Mutating a minibinder against the ribonuclease P protein of Mariniphaga

The surface this binder covers is a sheet of strands on the Mariniphaga ribonuclease P protein component, together with nearby loops and a helical stretch rich in lysine and arginine. The 69-residue minibinder starts with one strand paired along the sheet's edge and two helices lying across its face. Nobody has measured binding here: all structures and outcomes are computed predictions.

Target sequence: MDKLFSEGETFLFYPLKVVHTEISFQEPFLAKVGFAVSKKLFKRAVRRNLIKRRMREAYRLNKHLLTPDELSTKKAIFFIYVSKEVLSFKTIEKAMKKSLSSLAESINSVP

Starting binder: SEDTNFIFFDFDFKSPNDDQKKEALEIFVEFLAYLLKENAPEMSDEEKKELKELYEEAKKELKEYEKQQ

A model of the two together, with the target as the first chain:
């Protein structure tokens, strides 16, 4: 069971910590995107689900900031919520936009 | 199952099925382990604690998923 991953990177645009890597996918998958909210930060599922929905919606509205043309389809991207507060959609979306723009710069660099 | 820490999509999936959710969780666990091993010198103590806690939560969730099989 060897390396599935090449070069993992992390960065932070509060309240989002972004972790991403290239992994070997077989078609038909383009990429895997995950959203995580820790039970230690929020013990109630209702709050975790609300935050996950806000992150997912912010991603869907802004995923066009990832430019796919030169991309391998071999990406895994995970958004981890790191605030102890249930922040508004607008605040989460602002961080998501910055995260996606930063990812686009990193991914579009010629490997 | 319904009370999970994670929701997974690919870029164009609308809703992953249970097998895709399990696979994504497996990938996430392995990636967190990779980061904690390879990136630890570059992480603050707070960052390491956050990722380690999440790694342990994800492993526990994966074990619960496997018990349902």
């Amino acid at each position: 069971m060897d390396k599935l991953f090449s070069e993992g990177e992390t960065f932070l645009f509060y309240p989002l910590k972004v972790v991403h890597t290239e992994i070997s996918f077989q078609e038909p998958f383009l990429a895997k995107v995950g959203f995580a909210v820790s039970k230690k930060l929020f013990k109630r599922a209702v709050r975790r689900n609300l935050i996950k929905r806000r992150m997912r919606e912010a991603y869907r509205l802004n995923k066009h900031l990832l430019t796919p043309d030169e991309l391998s389809t071999k990406k895994a991207i995970f958004f981890i919520y790191v605030s102890k507060e249930v922040l508004s959609f607008k605040t989460i979306e602002k961080a998501m936009k910055k995260s996606l723009s930063s990812l686009a710069e990193s991914i579009n660099s010629v490997p | 199952s319904e009370d999970t820490n994670f929701i997974f999509f690919d870029f164009d999936f609308k809703s992953p099925n249970d097998d895709q959710k399990k696979e994504a969780l497996e990938i996430f666990v392995e990636f967190l382990a990779y980061l904690l091993k390879e990136n630890a010198p570059e992480m603050s103590d707070e960052e390491k604690k956050e990722l380690k806690e999440l790694y342990e939560e994800a492993k526990k969730e994966l074990k619960e998923y496997e018990k349902q099989q």

Mutations are always in the binder. Each variant is built on, and compared with, the parent sequence, meaning the best design so far.

1. Binder I27 rests against target F5, I23 and K32, while binder E57 hydrogen-bonds to the target's S38–K40 loop. Would you expect I27W/E57T to loosen the binder's hold? Yes, the predicted hold loosens, and the parent stays. No reliable binding arrangement emerges. Tryptophan may be too bulky, or threonine too short to reach the loop.

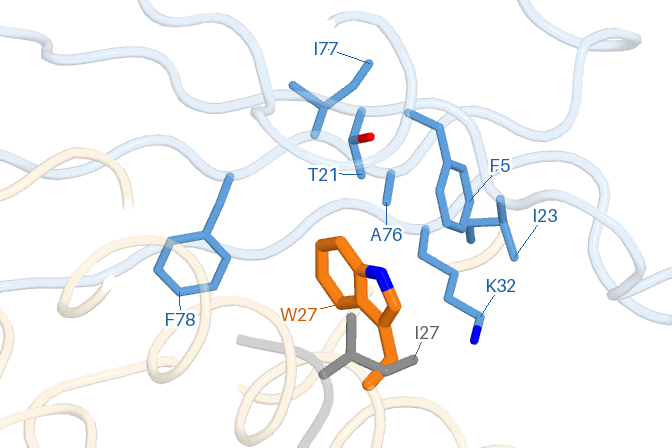
I27W near target F5, I23 and K32, with the old side chain gray, the new one orange and target residues blue. In every panel, a dashed line is a polar contact in that particular model; a bond that most other predictions lack is treated as absent in the text.

2. Binder F9 pairs its backbone with target V33 and leans on F35; binder F11 only grazes target A31 and K63. What verdict would you give F9Y/F11Y? Favourable: predicted binding goes up, and this becomes the parent sequence. Y9 keeps the old contacts and adds hydrogen bonds to target R56 and the K32 backbone, while Y11 settles against target K32 and L71. Tyrosine probably suits this spot by combining a ring with a polar tip, though either mutation could be responsible.

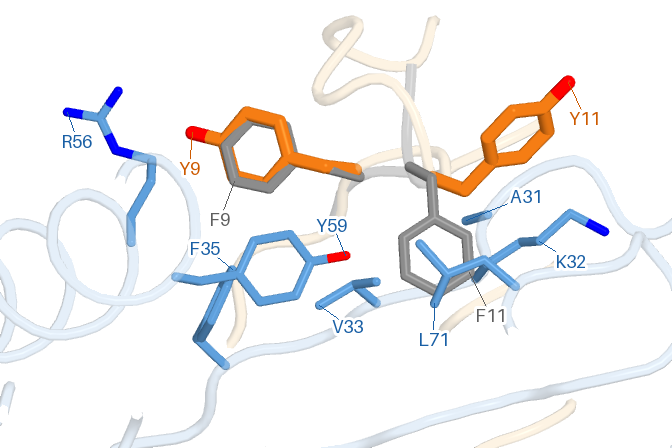
F9Y/F11Y with target K32, V33, F35, R56 and L71.

3. Binder F6 touches target A36, binder Y11 meets target K32 and L71, and binder L54 lies on target A36, S38 and I80. Would swapping the parent for F6V/Y11F/L54H improve our hit? No, it is a large predicted setback, with no trustworthy placement of the binder. Shrinking one hydrophobic side chain beside target A36 and making another polar may undermine that patch.

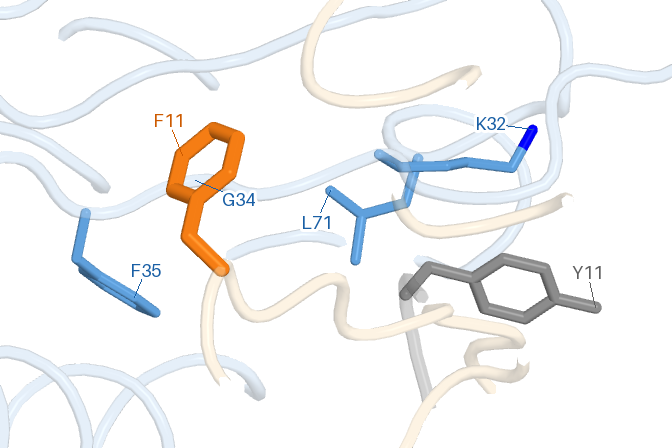
Y11F laid onto the earlier design's pose, near target K32, F35 and L71.

4. Binder D10 only brushes target L30, A31 and K32, whereas binder L54 sits on the A36/I80 patch. Does D10E/L54S gain or lose affinity? It loses a great deal of predicted affinity, and the complex is again unresolved. Serine gives up most of leucine's nonpolar surface, making L54S the likelier cause, although D10E is not cleared.

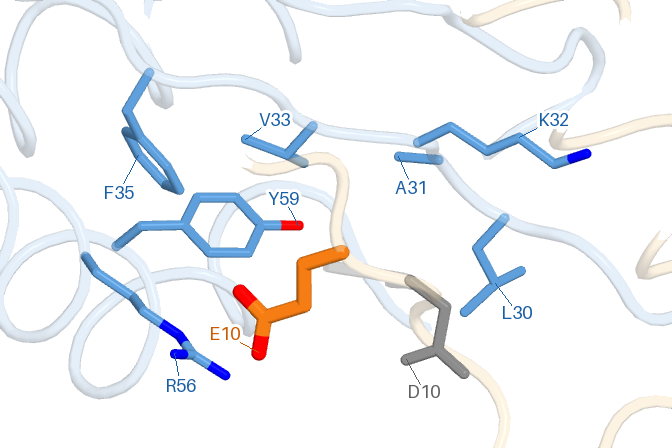
D10E beside target L30, A31 and K32.

5. Binder N5 pairs with the target V37 backbone and touches K39, binder F6 contacts target A36, and binder Q20 has no lasting partner. Should N5D/F6L/Q20E loosen the hold? Yes, the modelled hold loosens. L6 still reaches target A36, but D5 merely skims target K52, and the backbone bonds from binder T4 and I7 disappear. The start of the strand seems to peel away, though no single mutation can be blamed.

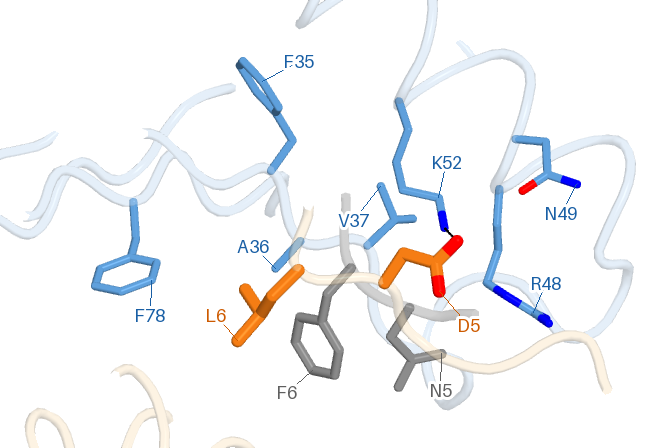
N5D/F6L near target A36, V37 and K52.

6. Binder I7 pairs with the target F35 backbone and lies against K52 and R56; binder F31 covers target F5, G8, V19–T21 and F78. What is your verdict on I7D/F31L? Favourable: computed binding rises, and both mutations are carried forward. D7 retains the pairing and forms salt bridges with target K52 and R56, while L31 keeps the ring's partners except G8. Placing an acid beside these positive charges is the plausible source of the gain, but it is not tested alone.

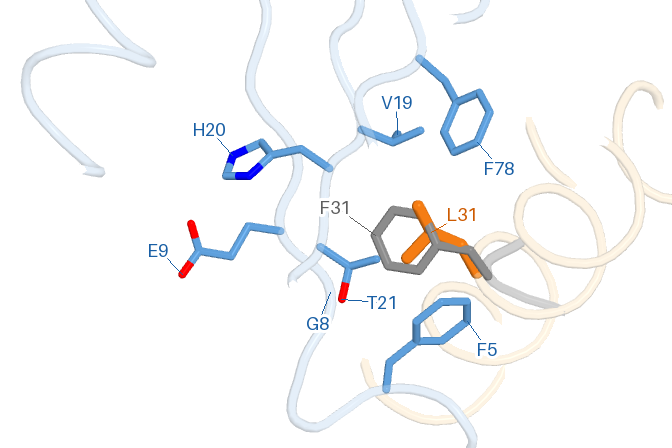
F31L among target F5, G8, V19, T21 and F78.

7. Binder F6 lies on target A36, and binder L51 makes glancing contact with target K17 and I80. Would F6Y/L51I improve on the parent? No, the prediction is a severe setback. Y6 still meets target A36 and I51 rests on K17, but binder E23 loses its salt bridge to target K32. These modest shifts hardly explain the drop; the added hydroxyl may fit poorly.

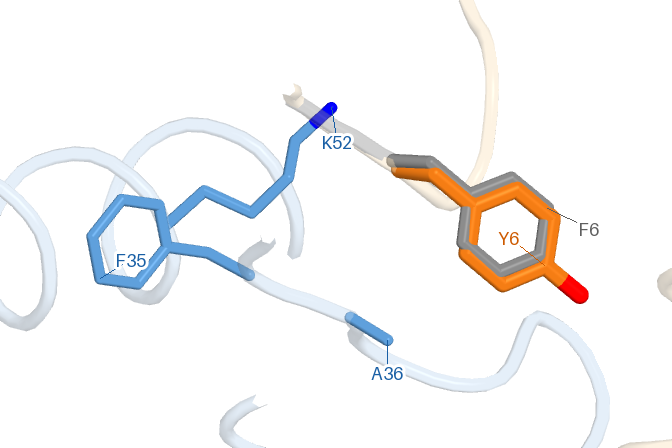
F6Y with target F35, A36 and K52.

8. Binder N5 bonds to target V37 and R48, binder A24 scarcely reaches target K32 and F78, and binder L31 covers the patch around target V19 and F78. Tell me whether N5K/A24M/L31Q gains or loses affinity. It loses predicted affinity. M24 gains contact with target K32, V33 and F78, but K5 brings a positive charge close to target K39. Q31 bonds to the target G8 backbone while giving up F5, H20 and F78. Repulsion and lost packing may outweigh the additions.

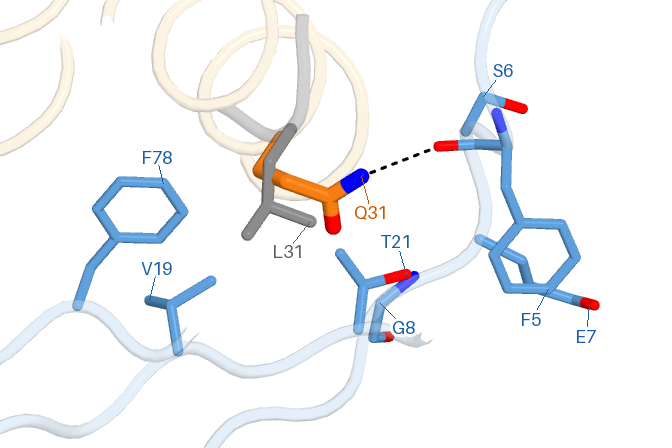
L31Q near target G8, V19, T21 and F78.

9. Binder E2 is barely in reach of target N49, binder Y11 engages target A31 and L71, and binder E57 bonds to target S38 and K39. Would you expect E2K/Y11I/E57W to weaken the hold? Yes, it weakens sharply in the prediction, which finds no dependable complex. Removing acids near a basic surface could be costly, as could losing the tyrosine.

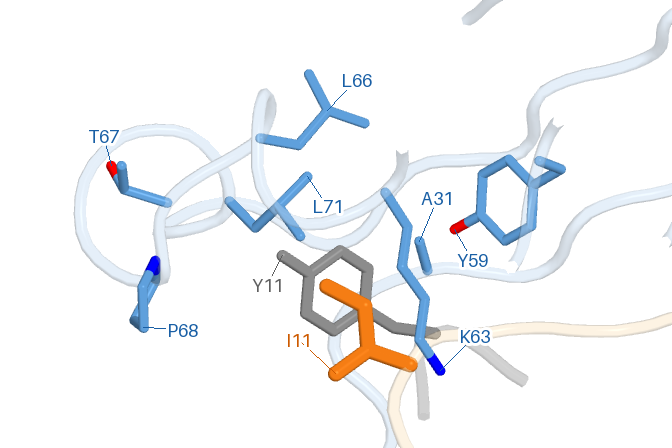
Y11I near target A31, Y59, K63 and L71.

10. Binder D3 touches target A45 and forms a salt bridge with R48; binder L35 rests on target G8 and V19. How would you judge D3P/L35Q? Unfavourable: predicted binding goes down. P3 keeps only target A45, and Q35 only V19. The missing charge pair and the polar group on a hydrophobic contact are both reasonable explanations.

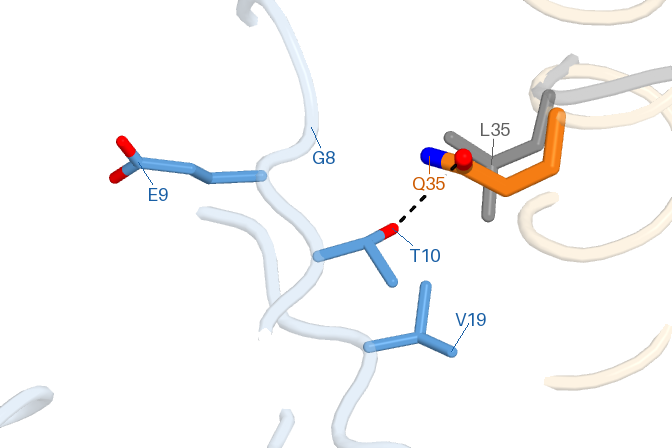
L35Q beside target G8, T10 and V19.

11. Binder S1 has no regular contact, while binder E57 hydrogen-bonds to target S38 and the K39 backbone. Would adopting S1G/E57D improve our hit? No, it is a computed setback. Neither new residue holds on to the target. Aspartate preserves the charge but is one carbon shorter, which suggests that reach matters at binder position 57.

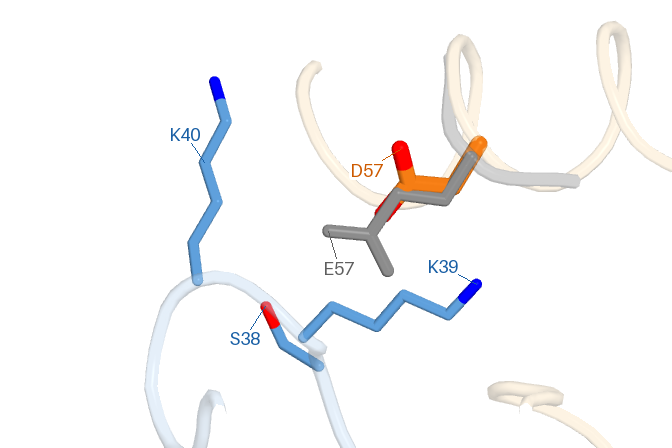
E57D next to target S38, K39 and K40.

12. Binder F28 touches target A36, F78 and I80, and binder E30 lies against target L4 and F5. Does F28L/E30R gain or lose affinity? Neither: predicted affinity is about the same, so the parent stays. L28 keeps only target F78 and R30 only F5, while binder I27 picks up target F25. The lost contacts appear dispensable, unless opposing effects cancel.

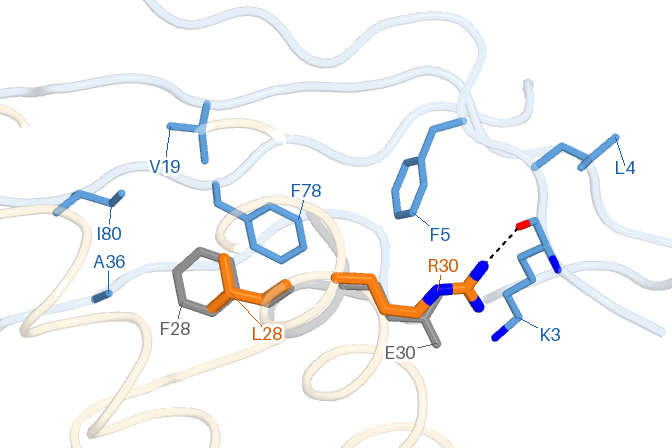
F28L/E30R with target L4, F5, A36, F78 and I80.

13. Binder D3 pairs its charge with target R48, and binder F6 sits on target A36. Is D3Y/F6E likely to loosen the hold? Yes, the modelled hold becomes far looser. Both contacts vanish, as do the backbone bonds from binder T4 and N5 to target K52 and V37. A charge in place of the ring, with no acid left at position 3, probably unseats this end of the strand.

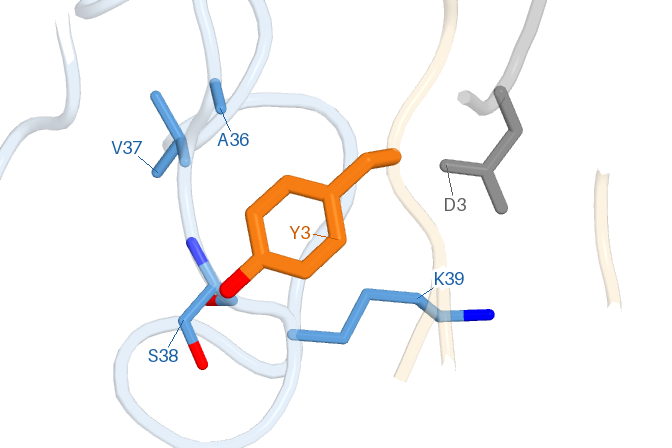
D3Y, with the old binder laid onto the new pose, near target V37, S38 and K39.

14. Binder D3 and D7 form salt bridges with target R48, K52 and R56, and binder F6 meets target A36. What verdict would you give D3N/F6R/D7S? Strongly unfavourable: predicted binding falls steeply. The binder shifts, losing those bridges and its pairing with target F35 and V37; R6 and S7 instead make backbone hydrogen bonds to target R48 and K52. Trading acids for an added arginine likely clashes with this positive surface.

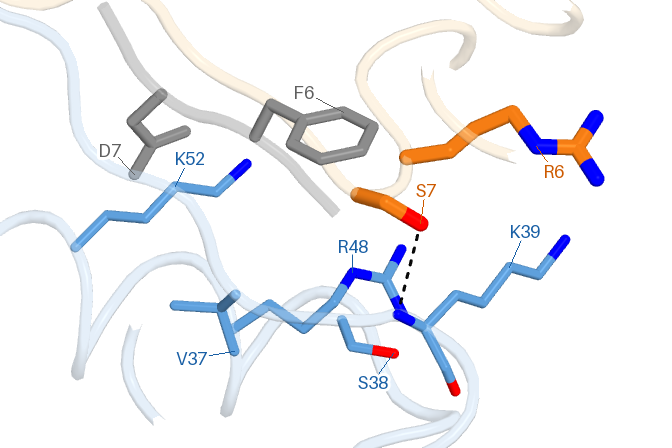
D7S/F6R, with the old binder laid onto the new pose, near target V37, R48 and K52.

15. Binder F28 spans target A36, F78 and I80, while binder N39 just grazes target G8. Would replacing the parent with F28L/N39K improve our hit? Yes, it is a predicted improvement and becomes the parent sequence. L28 touches only target F78, binder K39 remains peripheral, and binder Y9 regains a backbone bond to target K32. The contacts offer no clear explanation. F28L also appears in the neutral variant 12, so its partner mutation seems to matter.

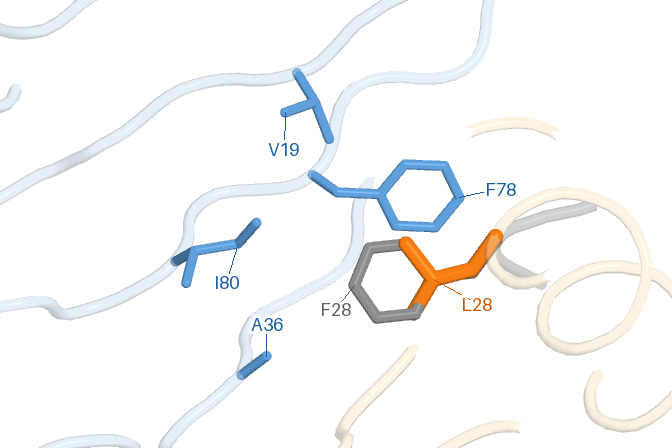
F28L near target A36, F78 and I80.

16. Binder F6 contacts target A36, and binder D7 nestles against target F35, K52 and R56. Tell me whether F6L/D7E gains or loses affinity. It loses computed affinity. L6 still touches target A36 and E7 keeps the salt bridges, but E7 no longer lies against F35 or R56, and binder Y9 loses its bond to R56. Glutamate may be too long, although F6L, shared with variant 5, is also suspect.

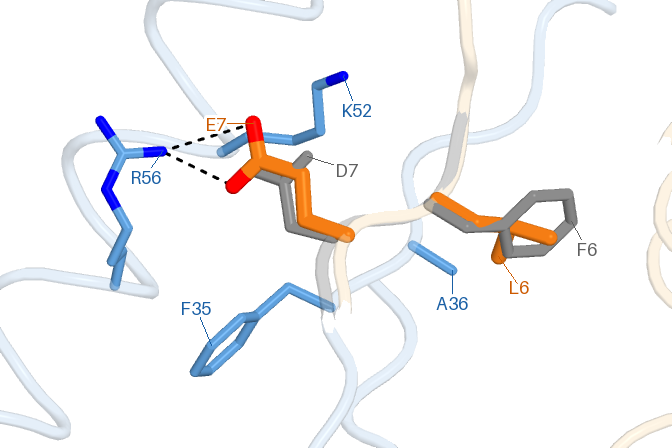
D7E/F6L with target F35, A36, K52 and R56.

17. Binder L35 covers target G8–T10 and V19, and binder E47 forms a salt bridge with target K17. Would you expect L35K/E47V to loosen the hold? Yes, the predicted hold loosens greatly. K35 trades its packing for a hydrogen bond to target T10, and V47 hardly meets K17. Binder E50 takes over that salt bridge, so the lost leucine may be the greater cost.

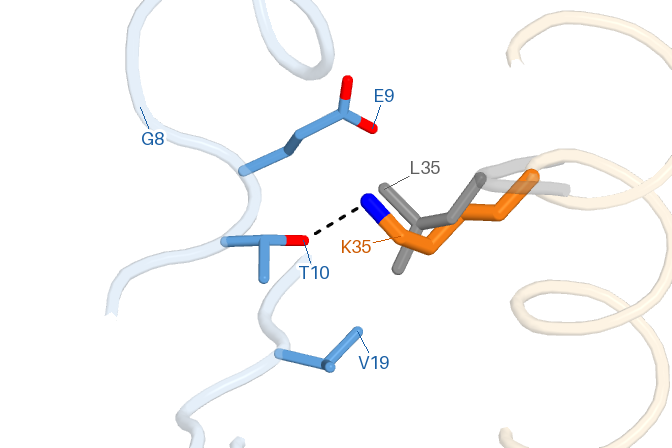
L35K among target G8, E9, T10 and V19.

18. Binder N5 runs along target V37–K39, binder P16 has no stable partner, and binder A24 only skims target A31 and F78. What is your verdict on N5D/P16L/A24M? Favourable: predicted binding goes up, and all three are kept. D5 adds a hydrogen bond to the target K39 backbone, L16 reaches K32, and M24 lies against K32, V33 and F78. Binder D12 also gains a salt bridge with target K63. Fuller packing may help, but N5D and A24M each appeared in a weaker variant, so the credit belongs to the combination.

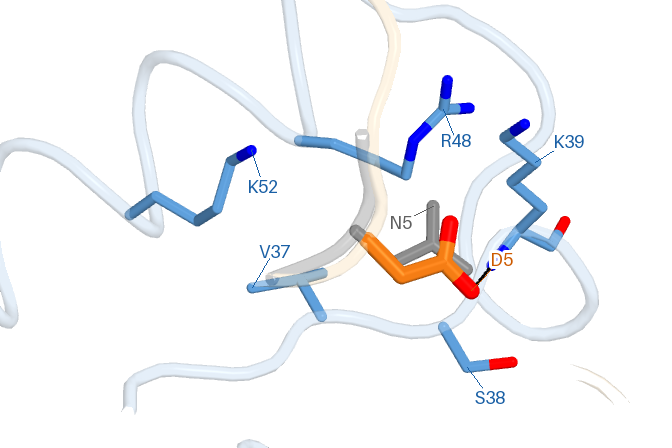
N5D beside target V37, S38 and K39.

Variant 18 is the best design overall, with a confidently modelled interface and far better predicted binding than the start. It carries N5D/I7D/F9Y/F11Y/P16L/A24M/F28L/F31L/N39K.

Final binder: SEDTDFDFYDYDFKSLNDDQKKEMLEILVELLAYLLKEKAPEMSDEEKKELKELYEEAKKELKEYEKQQ

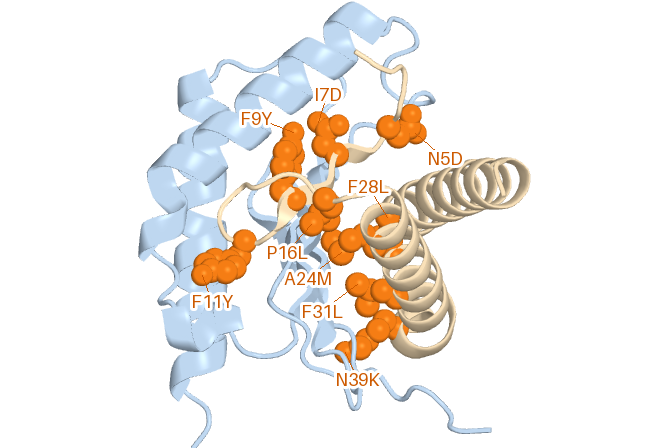
The final complex, with the target pale blue, the binder pale orange and side chains that differ from the start as orange spheres.

The predictions favour a binder whose residues 5, 7, 9 and 11 pair their backbones with target V37, F35, V33 and A31. Around that strand, they favour acids facing the target's positive charges: binder D3 at R48, D7 at K52 and R56, and D12 at K63. Tyrosines suit binder positions 9 and 11. Every variant replacing binder F6 fares worse, though each carries other mutations too.

On the sheet's face, the predictions favour hydrophobic side chains: binder M24, I27, L28 and L31 around target F78, L35 on V19, and L54 on A36 and I80. Binder E47 supplies a charge partner for target K17, and E57 has the length to reach S38. They argue against adding positive charge along the start of the binder's strand, putting polar residues at positions 31, 35 or 54, and shortening or replacing E57. Because the mutations come in groups, each single-position preference remains an inference.